Side chains at the interface between a nanobody and a salmonid F5/8 type C domain

The starting design was a 116-residue nanobody set against an F5/8 type C domain-containing protein from Salmonidae. All structures and outcomes here were computed, and none was tested by experiment. Residues are numbered sequentially along each chain, without an antibody numbering scheme.

Target sequence: MFLLLSRCAWLSKFQDNSQWIQIDLQDVGVVSGILTQGRCDADEWLTKYSVQYRTDQNLNWIYYKDQTGNNRVFYGNSDRSSSVQNLLRPPIVARYVRLLPLGWHTRIALRMELLMCMSKCT

Starting nanobody: QVQLQESGGGLVQAGGSLRLSCVASGRTISDAVMVWFRQAPGKERKFVAAILGRRRWYAESVKGRFTISRDNAKNTVHLQMNSLKPEDTAVYYCHSFDEYESEDYWGKGTQVTVSS

Folding the sequences together gives this model.
């Protein structure tokens, strides 16, 4: 599990647009959303990100697109503690989901969870 | 390029059945993720069912009534819809994403109308 070691956030090594955080769901599933929080012990958080996904580590990443065909920009946190939910509409089928930071306050830092389409798949 | 074409929609009475087909051209779908979505008028597209290899996923609203399947010889994905209800009325879309080309594709949709 990818957020547990830090207890208060995953932290990037550098603060630039080449960073990423990846979750391996262990098996392919239907992902309906993303939930993020900032760093619990510092005023550091991710404010904007894009999303890549794939079903297999040997295959190429697919960007989540907006209605114009461009990479969708998701707006994240504005404080360290509040949860921000971004729904994937439509949902995706994936095992690996990657967040690509596009903006941050002070440092790229987040806690994240994926919402699985188990009981409220729309 | 890659094209997806749905067929098999129509008008059916509640309790009836329909079988939708999605024929793919321009790529082999045997190892691809194939998904059915549906969209009722004025609403967002909703997930219905997906297939990857031998794995299948269904929305709770259709579980037990709909079955997704794939015919690799015909490069076709099917959606068998049984015990149809008026709330199943929608345009049904076939969707595939291609992890080799980093692209995704949508069909044009097929209308399903369930009357009571």
């Amino acid at each position: 599990m990818f957020l547990l070691l830090s207890r208060c956030a995953w932290l990037s090594k550098f603060q630039d647009n080449s960073q990423w955080i990846q979750i391996d769901l262990q098996d392919v599933g239907v992902v309906s959303g993303i939930l993020t929080q900032g760093r619990c012990d510092a005023d550091e958080w991710l404010t904007k990100y894009s999303v890549q996904y794939r079903t297999d580590q040997n295959l190429n990443w697919i960007y989540y697109k907006d209605q114009t065909g461009n990479n969708r920009v998701f707006y994240g946190n504005s404080d360290r503690s509040s949860s921000v939910q971004n729904l994937l509409r439509p949902p995706i089928v994936a095992r690996y989901v990657r967040l690509l930071p596009l903006g941050w306050h002070t440092r790229i830092a987040l806690r994240m969870e994926l919402l699985m389409c188990m009981s409220k798949c729309t | 390029q890659v094209q997806l074409q749905e067929s098999g929609g129509g008008l059916v009475q509640a309790g009836g059945s329909l079988r939708l087909s999605c024929v793919a051209s321009g790529r082999t779908i045997s190892d691809a993720v194939m998904v059915w979505f549906r969209q009722a008028p004025g609403k967002e597209r909703k997930f219905v069912a997906a297939i990857l290899g031998r794995r299948r996923w269904y929305a709770e609203s259709v579980k037990g009534r709909f079955t997704i399947s794939r015919d690799n010889a015909k490069n076709t994905v099917h959606l068998q819809m049984n015990s149809l209800k008026p709330e199943d009325t929608a345009v049904y879309y076939c969707h595939s994403f291609d992890e080799y080309e980093s692209e995704d594709y949508w069909g044009k949709g097929t209308q399903v109308t369930v009357s009571s």

The nanobody used its framework as well as its three CDR loops. Framework residues F37, F47 and W106 covered a nonpolar patch formed by the target's V30, P90, P91 and C121, with E44 making a salt bridge to target R89. From CDR1, V33 rested on target V93. From CDR2, L52 and W57 lay against target V28, and R55 paired with target D27. In CDR3, F97 met target Y53, I62 and V93, while E99, Y100 and S102 hydrogen-bonded to the target loop running from T55 to W61.

Each step made one or more mutations in the nanobody and compared the result with the parent, meaning the best design up to that point.

The first step combined L52V and R54K in CDR2 with F97W and Y100R in CDR3, and the prediction was a much looser binder. In the parent, L52 had packed against target V28 and T55, F97 against Y53, I62 and V93, and Y100 against L59. The nanobody's R54 had no steady partner. The variant had no reliable pose, so its contacts could not be read or the loss assigned to one mutation.

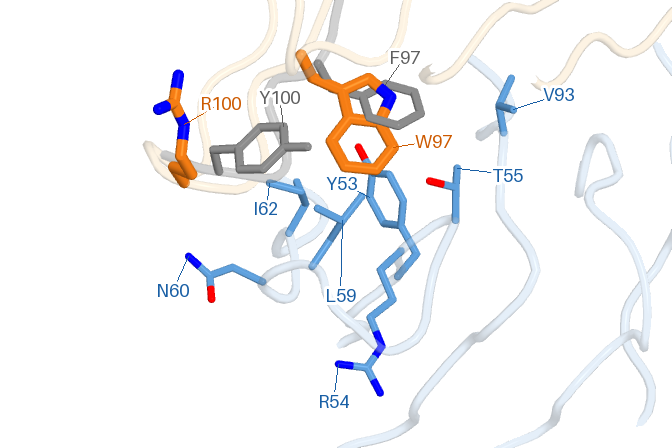
F97W and Y100R near target Y53, L59, N60, I62 and V93, with old side chains in gray, new ones in orange and target residues in blue. The close-ups each come from a single predicted structure, whose polar contacts are dashed; the discussion ignores those that don't recur across predictions.

The next step took L52V alone. Carrying it, the nanobody was predicted to interact more weakly than the parent, and it could not be placed with confidence. Valine is one carbon shorter than leucine and may have failed to reach target V28 and T55. The loss was smaller than in the first step, suggesting that the other mutations there had added to it.

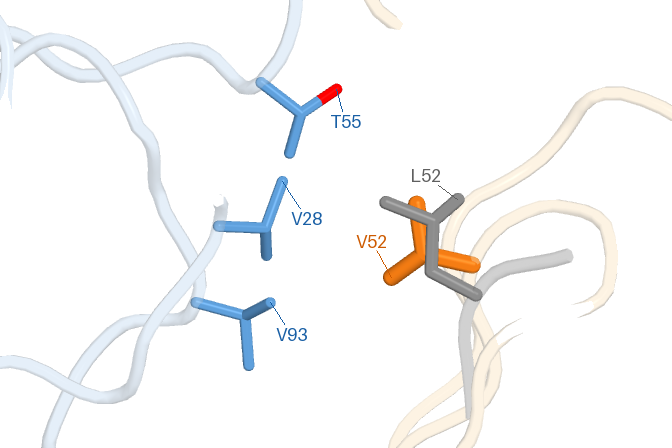
L52V with target V28, T55 and V93.

E99D, in CDR3, probably impaired binding severely, according to the prediction. The glutamate had packed against target R54, T55, L59 and I62, and had hydrogen-bonded to T55 and N60. With aspartate, no dependable pose emerged. The charge was the same but the side chain was one methylene shorter, so this site seemed to require reach as well as an acid.

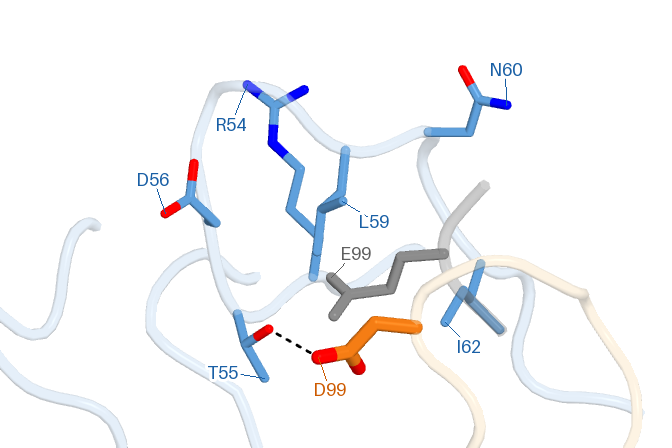
E99D with target R54, T55, D56, L59, N60 and I62.

Incorporating E103K, also in CDR3, was predicted to reduce affinity sharply. E103 had only grazed target I62, and the lysine variant had no trustworthy pose. The contacts did not explain so large a loss, although reversing a charge can disturb a loop's shape or its electrostatic fit.

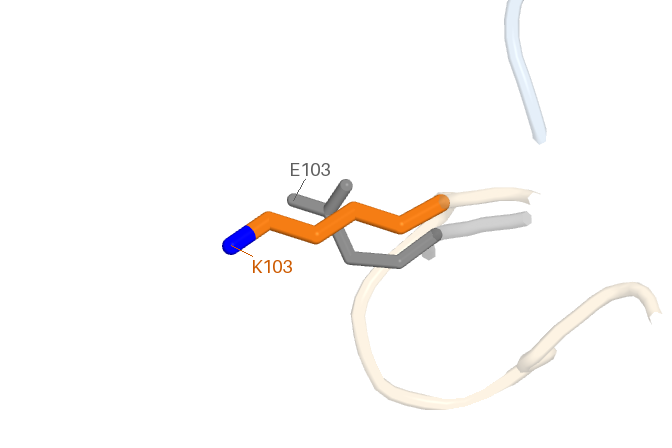
E103K laid onto the parent's pose, with no target residue close enough to be drawn.

For R55N in CDR2 together with E99Q, Y100L and S102M in CDR3, the computed effect on binding was strongly unfavorable. Asparagine could not keep the salt bridge to target D27, glutamine removed the charge beside target T55, and methionine lacked the hydroxyl that serine had offered to the backbone of target W61. Leucine replaced the ring lying on target L59. Any of these could have mattered, and the pose was too uncertain to say which.

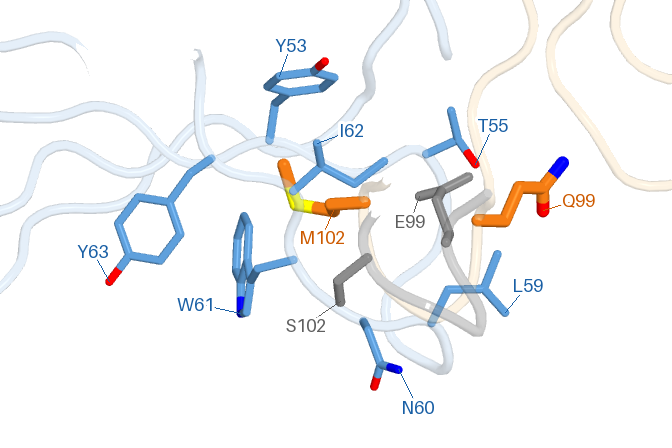
E99Q and S102M laid onto the parent's pose near target T55, L59, N60, W61 and I62.

With W57L in CDR2, the binder was predicted to be much tighter than the parent. Tryptophan had packed against target V28, V30 and V93, whereas leucine only brushed them. Meanwhile the nanobody's V35 and F47 gained contact with V93, and its V33 lost it. Perhaps the bulky ring had kept neighboring side chains from settling onto the target. This variant became the parent.

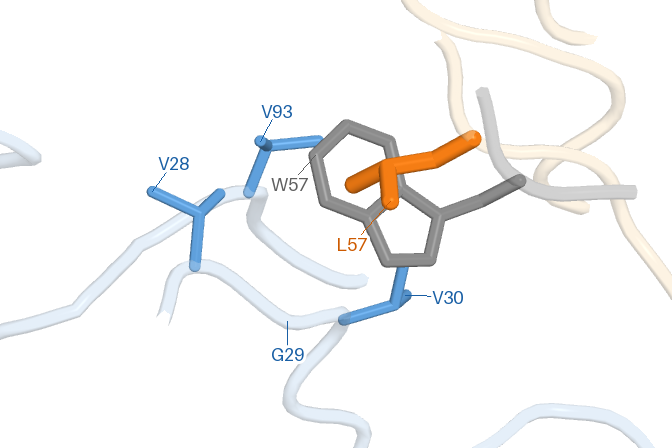
W57L with target V28, G29, V30 and V93.

Carrying V33S in CDR1 and F97Y, E103D and D104E in CDR3, the nanobody formed a far weaker modelled interaction. In the new parent, V33 and E103 made only marginal contacts, F97 lay against target Y53, T55, I62 and V93, and D104 formed a salt bridge with target K65. The mutations put two hydroxyls near a largely nonpolar surface and changed the lengths of two acids. With no credible pose, these effects could not be separated.

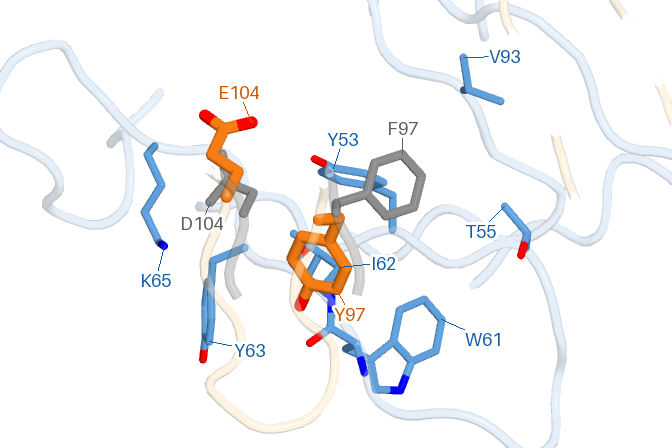
F97Y and D104E laid onto the parent's pose near target Y53, T55, I62, K65 and V93.

F97V on its own was predicted to impair binding greatly. Of the phenylalanine's four partners on the target, valine kept only I62. The nanobody's V35 and F47 also lost their hold on target V93, while V33 regained it. In this parent, the smaller side chain apparently cost packing both locally and farther along the interface.

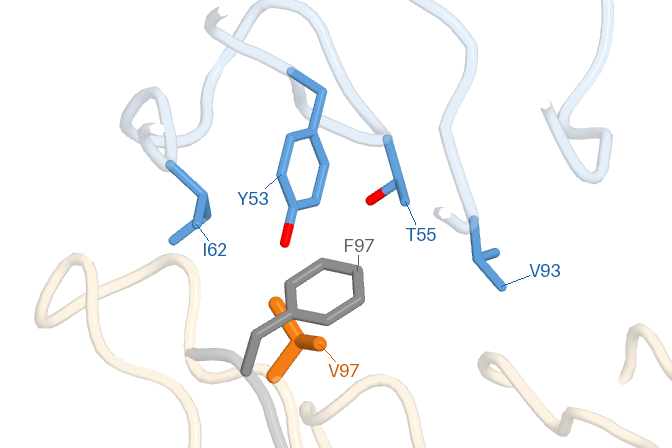
F97V with target Y53, T55, I62 and V93.

Incorporating G53R in CDR2 was not expected to alter affinity. Neither glycine nor arginine touched the target steadily, which probably explains why so large a change was tolerated. Elsewhere the nanobody's E60 came to rest on target S119, with no evident benefit, and the parent was retained.

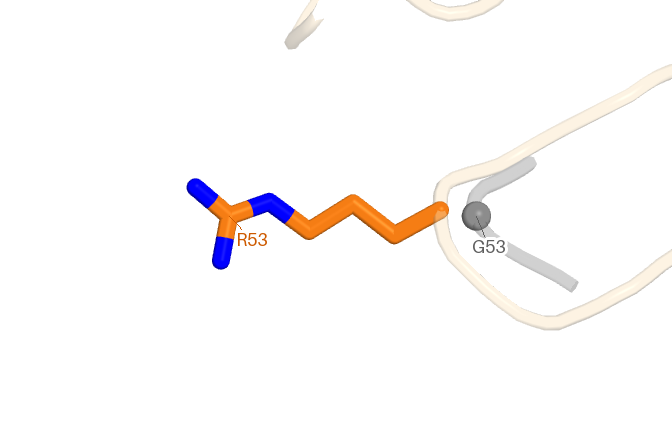
G53R, with no target residue near enough to be shown.

The following step joined R55K, F97V, Y100R and S102A, and its predicted effect on binding was favorable. K55 preserved the salt bridge with target D27. R100 packed on target L59 and made a backbone hydrogen bond to N60, just as tyrosine had. A102 exchanged the serine's bond to target W61 for packing on N60, and V97 again reached only I62. Among the unchanged nanobody residues, V33 gained contact with target V93, E60 gained contact with S119, and E99 added a hydrogen bond to the backbone of D56.

F97V had been costly alone, so its effect evidently depended on the surrounding sequence. CDR3 may have seated itself differently, but no single mutation could be credited. All four were carried forward with W57L in the new parent.

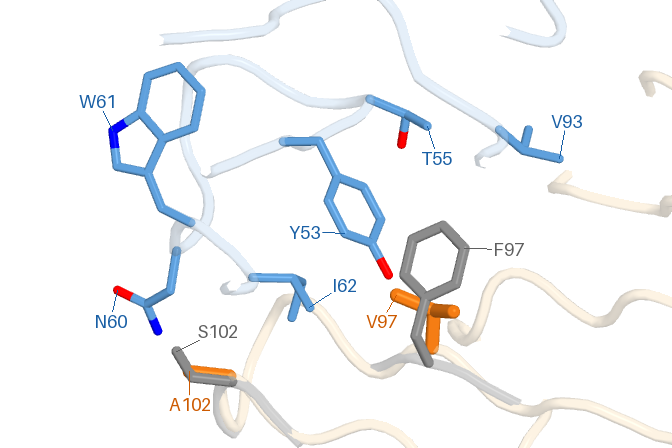
F97V and S102A with target Y53, T55, N60, W61, I62 and V93.

With E99R, the computed result was a far looser binder. Arginine kept only the packing on target L59 and lost all the hydrogen bonds to T55, D56 and N60. The nanobody's R100 also left L59, and its D104 lost the salt bridge to K65, although L57 gained contact with target G29. Backbone NH groups suit an acceptor such as carboxylate, a role arginine cannot fill. Together with E99D, this suggested that both the length and the chemistry of glutamate mattered.

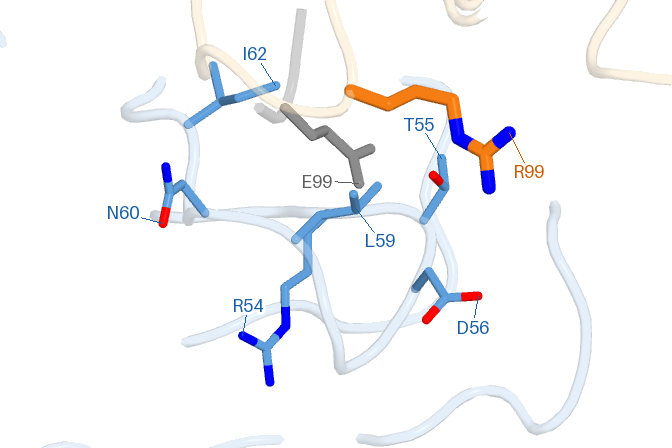
E99R with target R54, T55, D56, L59, N60 and I62.

Carrying V33P and V35T in CDR1 and A50V and L57V in CDR2, the nanobody was predicted to bind much more weakly. The two original valines had packed on target V93, which proline and threonine scarcely reached, although V50 now packed there. V57 kept only a faint contact with target V30. The nanobody's K55 added packing on D27, but A102 left N60 and D104 parted from K65. Rebuilding the cluster around V93 thus seemed to unsettle CDR3 too, though the cause could not be narrowed to one mutation.

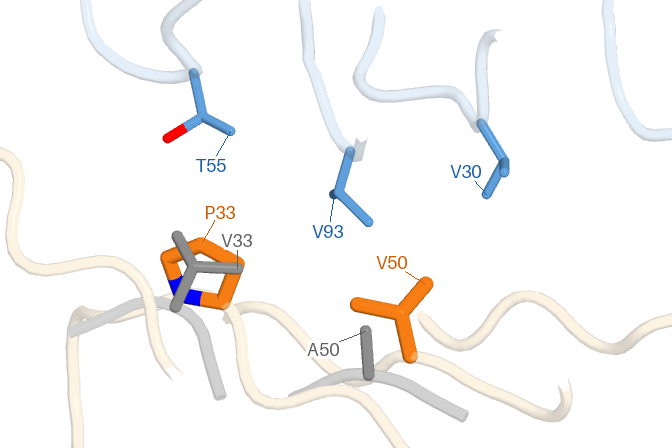
V33P and A50V with target V30, T55 and V93.

L57G, E99I, R100K and D104N together probably weakened binding a great deal, by the prediction, and left no convincing pose. Glycine removed the side chain near target V28, V30 and V93, and asparagine removed the charge facing K65. Isoleucine could make no side-chain hydrogen bonds to the target's T55 loop, while lysine was a conservative replacement beside L59. Losing E99 was a plausible cause, but it was not isolated here.

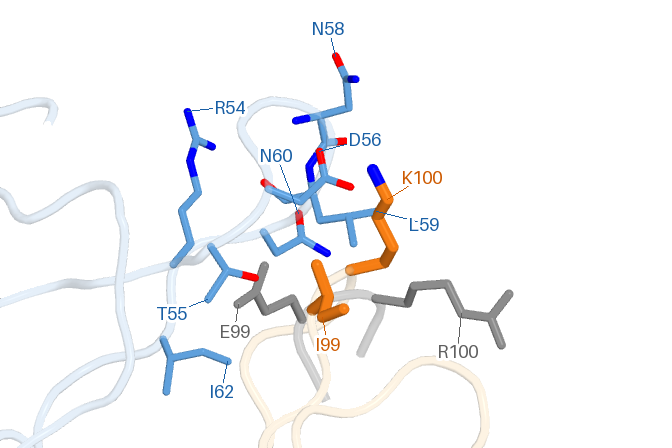
E99I and R100K laid onto the parent's pose near target R54, T55, D56, L59, N60 and I62.

Incorporating H95W, D98V, E99R and R100I, all in CDR3, was expected to lower affinity steeply. H95 and D98 had only skimmed target Y53 and I62, respectively, while E99 and R100 had held the loop around L59 and N60. The variant's placement was uncertain. E99R had already been very costly alone, so the result said little about its companions.

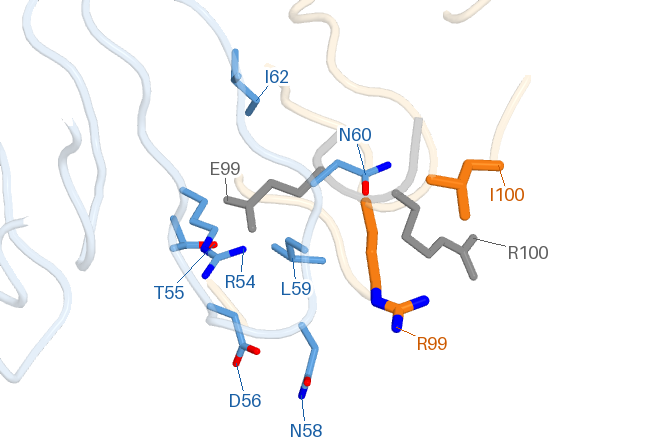
E99R and R100I with target R54, T55, D56, L59, N60 and I62.

For L52I, the predicted effect on binding was neutral. Isoleucine kept the contacts with target V28 and T55 and added V93. The nanobody's A50 also gained V93 and its L57 gained V28 and G29, while E60 lost its packing on S119. Extra contacts therefore brought no clear advantage, and leucine stayed. Since the likewise branched valine had fared worse in the starting design, size seemed more important here than branching.

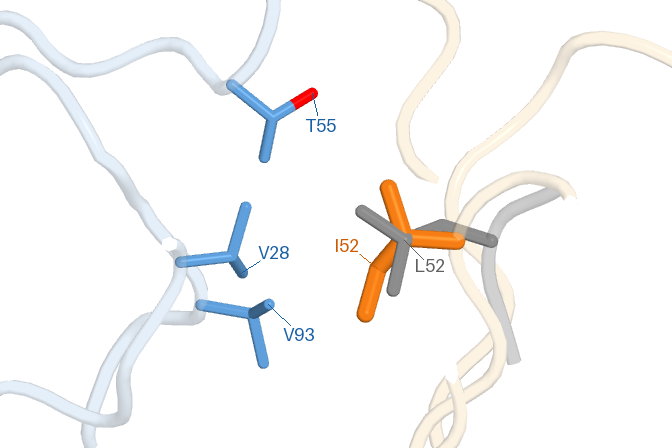
L52I with target V28, T55 and V93.

With D98L, the binder was modelled as on par with the parent. Aspartate and leucine each made only glancing contact with target I62. The position apparently offered little to either a charge or a hydrophobic group, and the mutation was not kept.

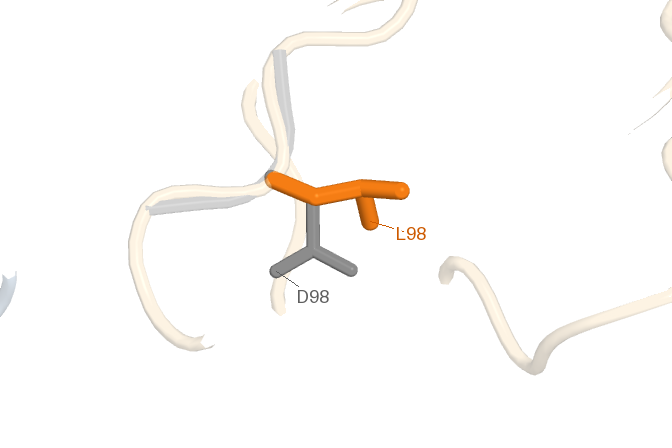
D98L, with no target residue within drawing range.

Carrying A102S, the nanobody formed a predicted interaction that matched the parent's. Restoring serine traded the packing on target N60 for the earlier hydrogen bond to the backbone of W61. Either small residue seemed to serve, which suggested that S102A had not been essential to the earlier gain. Alanine was retained.

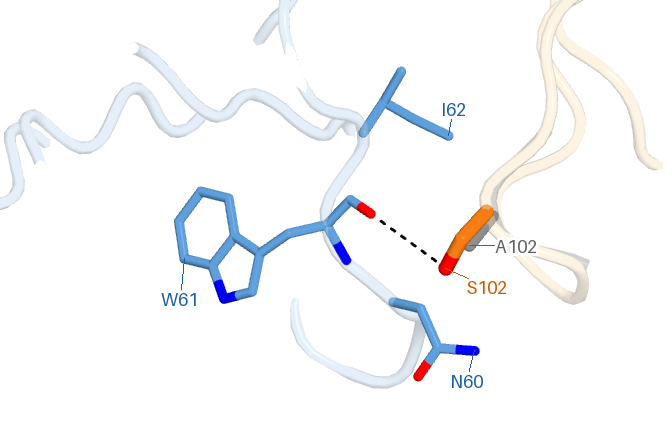
A102S with target N60, W61 and I62.

The best design overall carried R55K, W57L, F97V, Y100R and S102A. It had a confidently modelled interface and was predicted to bind far better than the starting nanobody.

Final nanobody: QVQLQESGGGLVQAGGSLRLSCVASGRTISDAVMVWFRQAPGKERKFVAAILGRKRLYAESVKGRFTISRDNAKNTVHLQMNSLKPEDTAVYYCHSVDEREAEDYWGKGTQVTVSS

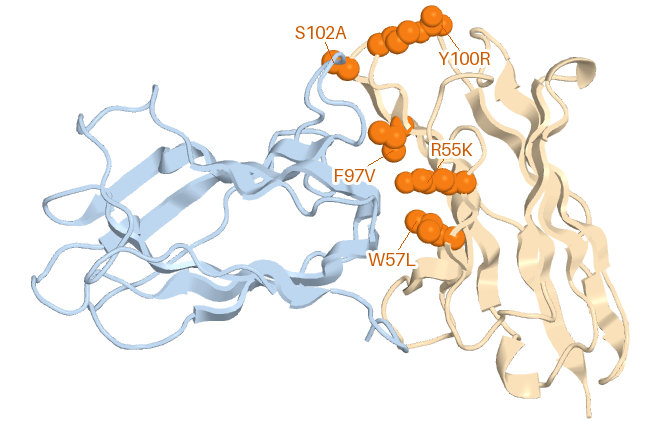
The whole final complex, with the target in pale blue, the nanobody in pale orange and the side chains that differ from the start as orange spheres.

For this target, the predictions favored glutamate at nanobody position 99, hydrogen-bonded into the loop around target T55, D56 and N60. Every variant that replaced it fared far worse. They also favored moderate aliphatic side chains against target V28, V30 and V93: leucine or isoleucine at 52, leucine over tryptophan at 57, and valines at 33 and 35, although those two were never changed singly. Position 102 accepted alanine or serine, and 53 and 98 tolerated the substitutions made there alone.

The best model also kept a positive residue at 55 facing target D27, D104 facing target K65, and an arginine at 100 on target L59. Its framework, never mutated, laid F37, F47 and W106 on the patch around target V30, P90 and P91 and paired E44 with R89. The predictions argued against shortening or reversing the acid at 99, putting lysine at 103, and shrinking L52 to valine. Valine at 97 was favored only in the company of K55, R100 and A102, and was predicted to be costly as a lone change.